The target is an RNase H type-1 domain protein from a candidate Zixibacteria lineage; domains of this family cut the RNA strand of RNA–DNA hybrids. The binder is a nanobody, which makes contact mainly through three loops, CDR1, CDR2 and CDR3. Every structure and binding effect described here is computed, not measured. Both chains are numbered sequentially.

Target sequence: MECFFGSYERDGLGVDSKKMLVCFSIPKAGIAFKAPFDGEKMHTEYASLLTLLEFIELNQKLFKGKDLKIFGDNMELVKQINITRTCRYEFSELLKKALDYKQKYNFSLGWIPSDRNPSTTQLFD

Starting nanobody, the first incumbent: QVQLVETGGGLVQPGGSLKLSCAASGSDSIIIGMGWYRQAPGKQRELVATMLRRFPTHSEDSVKGRFTISRDNAKNTVYLQMNSLKPEDTAVYYCNAAKVGRYSQEYWGQGTQVTVSS

Structure prediction before any mutation:
């Protein structure tokens, strides 16, 4: 089961750059989600990933017997989770939660180019 | 359709407290995000606080330490505990909900008035 997450800067031209959207998508399940989030891009990326993981946890029947393959377009985030296991101190609690989920569900996390990330390029209202 | 009903608004003195409630009904889908916006007369609607099902995602800087968002997921209800209220907090407070679907869907309540005046 391929799942995608990302962040999107709200198109508010002349509005503060901290106005973001948390996004995730599971195209084969016909699932999309977005929600407002004010904060840095990196904070929003963690929030998007953790929101997707909570959705998976609450809907485990949809994922039974399937490999979880999660993709994002932020290489720094992917490296923090897969390789360094470290981040800026502001995000340490979020990173810990992501690592706990990864151990529990044994999901893979991969990088994709932003123009191929359906969580941010498709299914917007 | 999702219906959102806000309660708990009113008139309070500066330094007082209010607790807003918003219950969501009419949905058989999981509502992942809930939150509060406010709009003062002549101003743009602004985000106050949002919460995903298990943790807050944002609070406005001017309300940090004074407002606390919480949620009862079994009742699809979100709360806003507002402490140390200031005249600047006077606004109509709107509940917002986001649910998962083929397209992301967003719902709004009709709003509840909060007035902070001596």
């Amino acid at each position: 089961m391929e799942c995608f997450f990302g962040s999107y800067e709200r198109d508010g031209l002349g509005v503060d750059s901290k106005k973001m959207l948390v996004c995730f998508s599971i195209p084969k399940a016909g699932i999309a989600f977005k929600a407002p989030f004010d904060g840095e891009k990196m904070h929003t990326e963690y929030a998007s990933l953790l929101t997707l993981l909570e959705f998976i946890e609450l809907n485990q029947k949809l994922f039974k017997g399937k490999d979880l393959k999660i993709f994002g377009d932020n290489m720094e985030l992917v490296k923090q989770i897969n390789i360094t296991r470290t981040c800026r101190y502001e995000f340490s609690e979020l990173l810990k939660k992501a690592l706990d989920y990864k151990q529990k569900y044994n999901f893979s996390l991969g990088w994709i180019p932003s123009d191929r990330n359906p969580s941010t390029t498709q299914l917007f209202d | 359709q999702v219906q959102l009903v806000e309660t708990g608004g009113g008139l309070v003195q500066p330094g007082g407290s209010l607790k807003l409630s918003c219950a969501a009904s009419g949905s058989d889908s999981i509502i992942i995000g809930m939150g509060w916006y406010r709009q003062a007369p002549g101003k743009q609607r602004e985000l106050v606080a949002t919460m995903l099902r298990r943790f807050p995602t944002h609070s406005e800087d001017s309300v940090k330490g004074r407002f606390t968002i919480s949620r009862d997921n079994a009742k699809n209800t979100v709360y806003l505990q507002m402490n140390s209220l200031k005249p600047e907090d006077t606004a109509v407070y709107y509940c917002n909900a986001a649910k998962v679907g083929r397209y992301s869907q967003e719902y709004w309540g009709q709003g509840t008035q909060v007035t902070v005046s001596s």

The site joins a greasy strand region (Val22, Phe24, Ile31 to Pro36) to helix residues Ala47, Leu50, Thr51, Glu54, Phe55 and Leu58, with Phe37 and Asp38 on a loop at its edge. Initially, the binder's Ile32, Leu52 and Val100 cover target Phe33, while its Arg54 forms a salt bridge with target Glu54.

Is binding to the target preserved, improved, or reduced following three CDR2 substitutions: lysine in place of Arg53, glutamate in place of Arg54 and serine in place of Thr57?
Prediction: Reduced, so the incumbent stays. Arg53 packs on target Glu54 and Leu58, Arg54 pairs with Glu54, and Thr57 touches Phe37. The candidate has no reliably modelled placement. A likely factor is that glutamate at 54 puts negative charge beside negative charge.

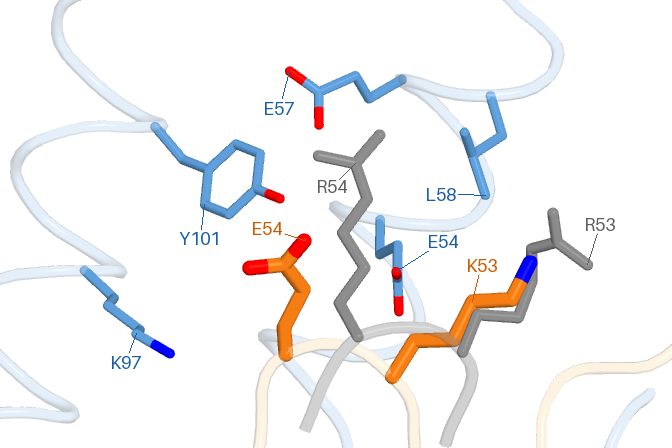
Lysine at 53 and glutamate at 54 in orange, the old arginines in gray, and target residues including Glu54 and Leu58 in blue. Throughout, dashed lines are the polar contacts of just the one model drawn; the text counts only contacts that most of the models share.

Would isoleucine in place of Thr57, phenylalanine in place of Val100 and arginine in place of Ser104 be considered an affinity-maturing change?
Prediction: No, it erodes affinity, and the incumbent holds. In CDR3, Val100 packs on target Ile31, Phe33 and Phe55, and Ser104 hydrogen-bonds to the backbone of Lys34. The new contacts can't be read with confidence. Perhaps the larger side chains crowd a site that suits small ones.

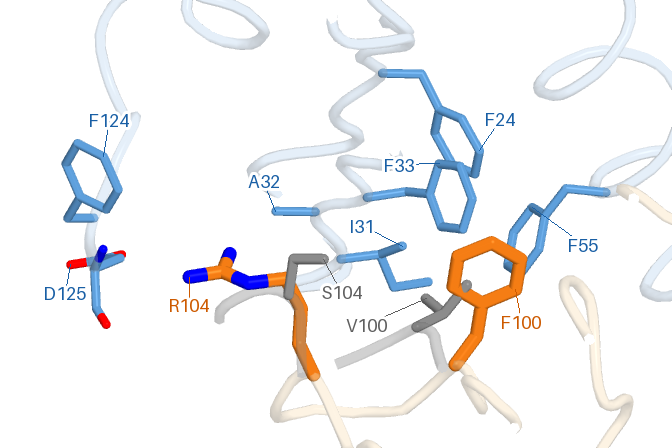
Phenylalanine in place of Val100 and arginine in place of Ser104, near target Ile31, Phe33 and Phe55.

Thinking about phenylalanine in place of Arg54, alanine in place of Arg102 and phenylalanine in place of Tyr103 for the binder. Worth it?
Prediction: Probably not; binding is expected to fall, and the incumbent remains. Arg102 and Tyr103 make only marginal contact in CDR3, but Arg54 holds the salt bridge. Phenylalanine has no charge to offer Glu54, a plausible cause, though the three substitutions are not separated and the modelled interface is uncertain.

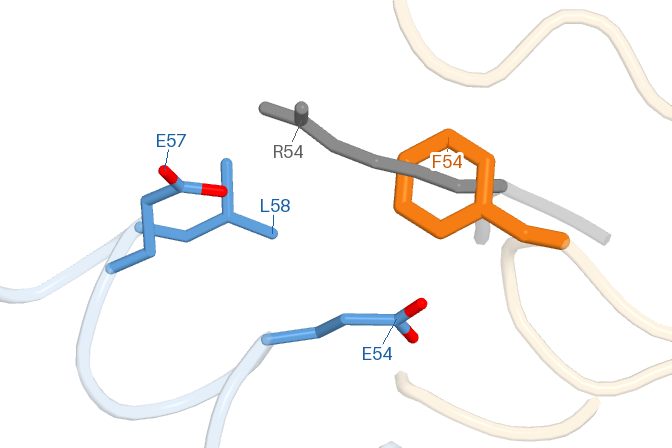
Phenylalanine in place of Arg54, with target Glu54, Glu57 and Leu58.

True or false: tryptophan in place of Leu52 together with valine in place of Arg53 strengthens binding to the target.
Prediction: False; binding gets weaker, and the incumbent is kept. Leu52 sits in CDR2 against target Phe33 and Thr51, with Arg53 beside it on Glu54 and Leu58. Valine cannot offer arginine's positive charge to Glu54, and tryptophan is much bulkier than leucine. Either could contribute; no dependable pose shows which.

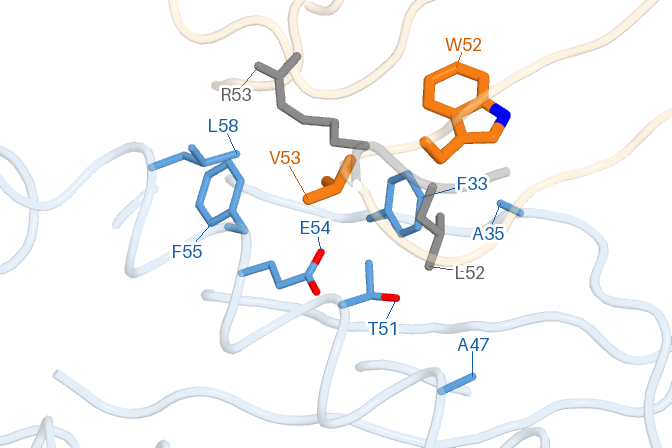
Tryptophan in place of Leu52 and valine in place of Arg53, near target Phe33, Thr51 and Glu54.

Consider glutamine in place of Tyr103. Does it raise, lower, or preserve binding to the target?
Prediction: Preserves it, near enough, so the incumbent is not replaced. Tyr103 only grazes target Asp125, and glutamine makes no lasting contact at all. With so little at stake, a flat result is unsurprising.

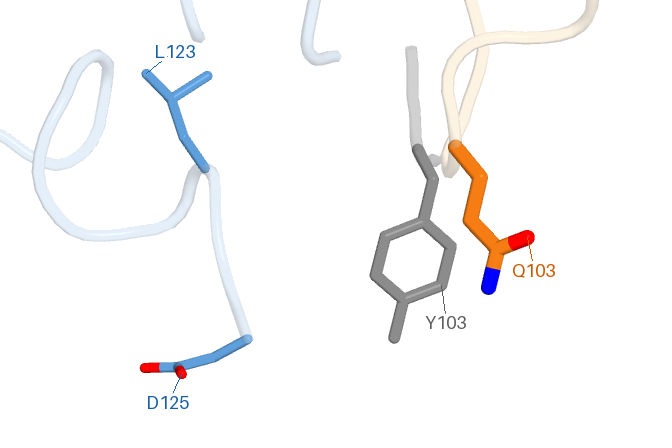
Glutamine in place of Tyr103, with target Leu123 and Asp125.

Can the variant with threonine in place of Leu52, arginine in place of Lys99 and isoleucine in place of Val100 out-bind the incumbent?
Prediction: No, it falls far short, and the incumbent stands. Leu52 and Val100 both cover Phe33, whereas Lys99 is peripheral. Threonine is smaller and more polar than leucine, which probably suits this greasy patch less well. The candidate's own pose is unreliable, so the blame cannot be divided.

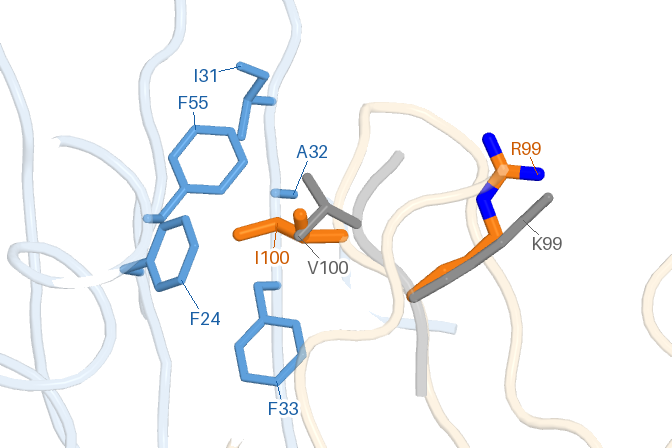
Isoleucine in place of Val100 and arginine in place of Lys99, laid onto the earlier design's pose near target Phe33 and Phe55.

Is binding to the target preserved, improved, or reduced following leucine in place of Ile32 and aspartate in place of Gly101?
Prediction: Improved; this candidate becomes the incumbent. Leu32, in CDR1, keeps the packing on target Phe24, Phe33 and Phe55, and residue 101 keeps its backbone-to-backbone hydrogen bond with Ala32. The binder's Leu47 also gains contact with Pro36. These contacts don't show which substitution helps.

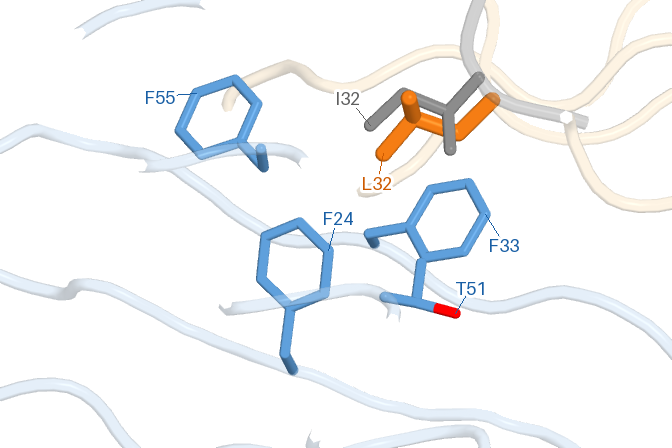
Leucine in place of Ile32, with target Phe24, Phe33, Thr51 and Phe55.

Would alanine in place of Gly33 and proline in place of Arg53 be considered an affinity-maturing change?
Prediction: No, it erodes affinity; the incumbent stays. Gly33 makes only slight contact with target Phe33, while Arg53 now has a salt bridge with Glu54 as well as its packing. Proline is uncharged and cannot keep that bridge, a probable cost, although the new pose is not trustworthy.

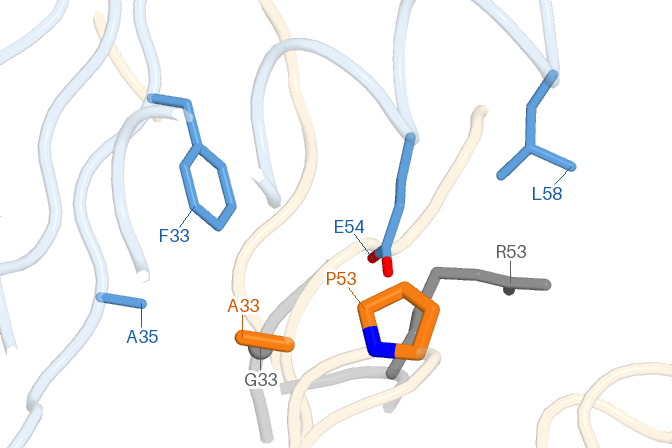
Proline in place of Arg53 and alanine in place of Gly33, near target Phe33, Glu54 and Leu58.

Thinking about histidine in place of Arg54, serine in place of Thr57 and asparagine in place of Ala98 for the binder. Worth it?
Prediction: Probably, yes. A large gain in binding is expected, and the candidate takes over as incumbent. His54 trades the salt bridge for a hydrogen bond to Glu54. Ser57 still packs on Phe37, and its side chain bonds to the backbone of Asp38. Asn98 packs on Phe33 and Ala35. Ser59 gains a hydrogen bond to Asp38 as His58 loses its own. The gain belongs to the set.

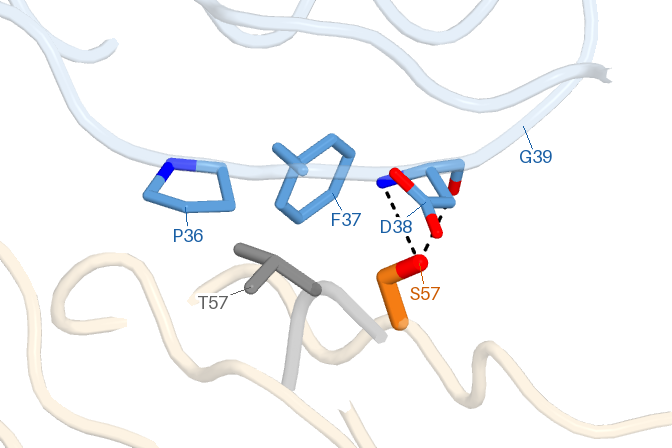
Serine in place of Thr57, with target Pro36, Phe37, Asp38 and Gly39.

True or false: glycine in place of Asp101 strengthens binding to the target.
Prediction: True, binding improves, and the incumbent changes. This restores the starting residue. The backbone hydrogen bond with target Ala32 is present either way, so aspartate's side chain adds no contact of its own; Val100 now also reaches Phe24.

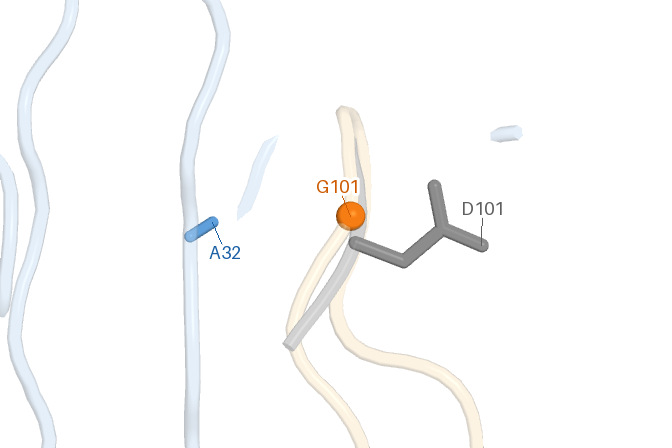
Glycine in place of Asp101, beside target Ala32.

Consider histidine in place of Ile30, alanine in place of Gly33 and arginine in place of Tyr103. Does it raise, lower, or preserve binding to the target?
Prediction: Raises it, giving a new incumbent. His30 gives up packing on Leu58 for a glancing touch on Asn59, and Arg103 stays marginal. Ala33 now packs on Phe33, a sensible match of nonpolar groups, but the trio's shares cannot be separated.

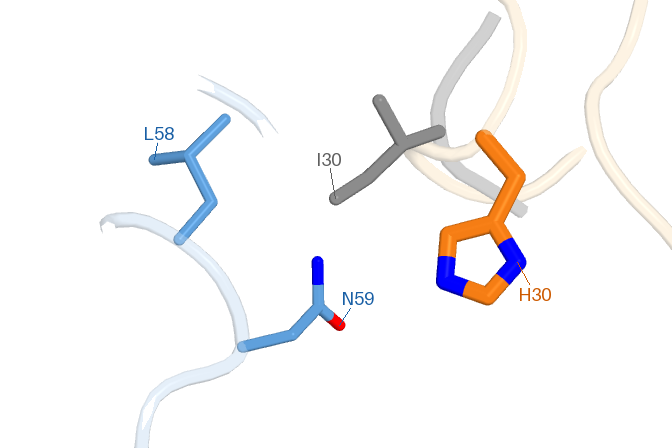
Histidine in place of Ile30, with target Leu58 and Asn59.

Can the variant with glycine in place of both Asn98 and Ser104, and glutamate in place of Gln105, out-bind the incumbent?
Prediction: No, it falls short, and the incumbent remains. Asn98 loses its packing on Ala35; Ser104 loses its packing on Phe33 and Lys34 and its hydrogen bond to Lys34's backbone. Glycine has no side chain to replace them, the likeliest reason. Residue 105 has no steady contact before or after.

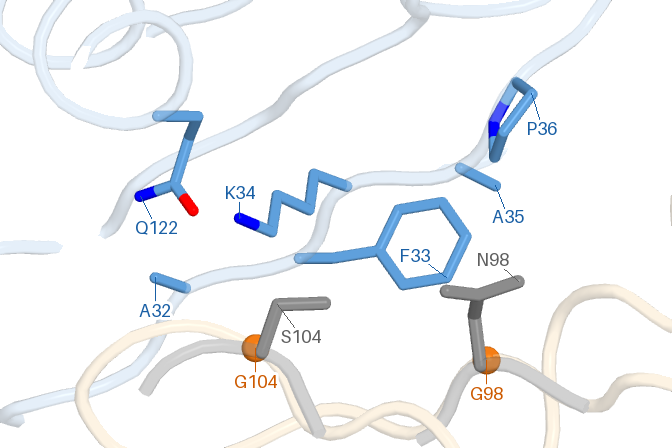
Glycine in place of Ser104 and Asn98, near target Phe33, Lys34 and Ala35.

Is binding to the target preserved, improved, or reduced following arginine in place of Ser59?
Prediction: Greatly reduced; the incumbent stays. Ser59 packs on and hydrogen-bonds to target Asp38, and Arg59 does neither steadily, despite its opposite charge. Its greater size may be the problem. Contacts from Ala33 to Phe33 and from Thr50 to Pro36 and Phe37 disappear too.

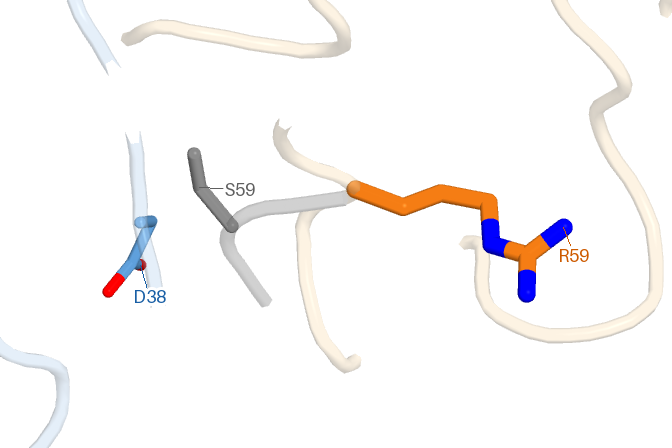
Arginine in place of Ser59, with target Asp38.

Would valine in place of Leu52 be considered an affinity-maturing change?
Prediction: No, affinity stays about flat, so the incumbent is retained. Val52 keeps Val22 and Phe33 and picks up Thr51, but loses Phe37 and Ala47. Both side chains are nonpolar, which probably explains the tolerance.

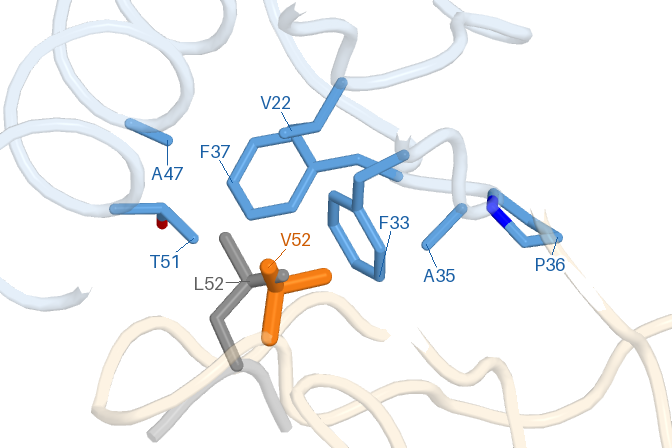
Valine in place of Leu52, near target Val22, Phe33, Phe37 and Ala47.

Thinking about methionine in place of Leu52 and arginine in place of Gly101 for the binder. Worth it?
Prediction: Probably not; binding is expected to fall sharply, and the incumbent stands. Met52 loses Phe33 and Ala47, and Arg101 lacks the backbone hydrogen bond with Ala32. A large charged side chain may fit poorly where glycine sat, but the pair is not separated.

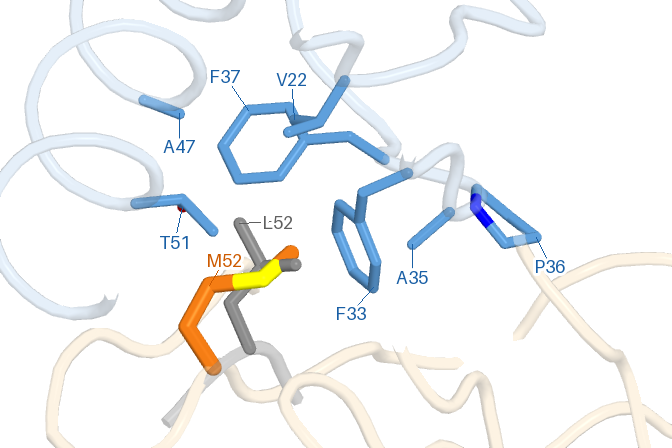
Methionine in place of Leu52, near target Val22, Phe33, Phe37 and Ala47.

The best design overall is therefore the candidate that brought in His30, Ala33 and Arg103, on top of Leu32, His54, Ser57 and Asn98. It is predicted to bind far better than the start.

Final nanobody: QVQLVETGGGLVQPGGSLKLSCAASGSDSHILAMGWYRQAPGKQRELVATMLRHFPSHSEDSVKGRFTISRDNAKNTVYLQMNSLKPEDTAVYYCNANKVGRRSQEYWGQGTQVTVSS

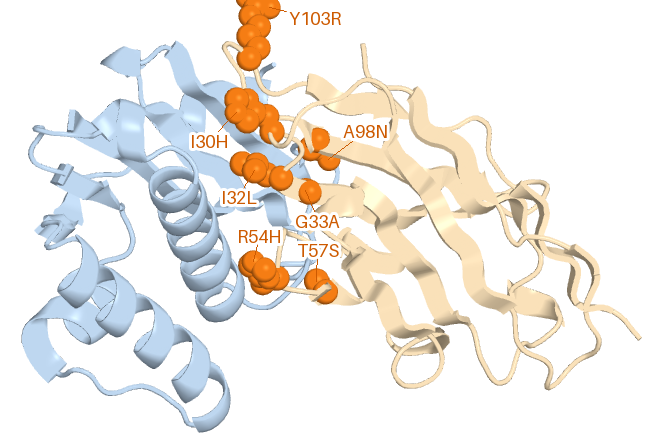
The whole final complex, target in pale blue and binder in pale orange, with side chains that differ from the start as orange spheres.

What does this target want from a binder? The predictions favor nonpolar side chains over the patch around Phe33: leucine at 32, alanine at 33, valine at 100, and leucine or valine at 52. Threonine, tryptophan and methionine at 52 appear only in losing combinations, as do phenylalanine and isoleucine at 100.

Facing Glu54, they favor arginine at 53 and histidine at 54; glutamate or phenylalanine at 54 occurs only in weaker sets. Near Asp38, small polar residues suit best: serine at 59, where arginine alone is very costly, and serine at 57, though that one appears in both a losing and a winning set.

In CDR3, asparagine at 98 and serine at 104 hold the strand edge, and glycine at 101 beats aspartate when tested alone. Position 103 seems more forgiving, since glutamine matches tyrosine there. Avoid bulk at 59 and 101, and avoid giving up the polar contacts to Glu54, Asp38 and Lys34's backbone. Where substitutions came together, these remain leads rather than settled rules.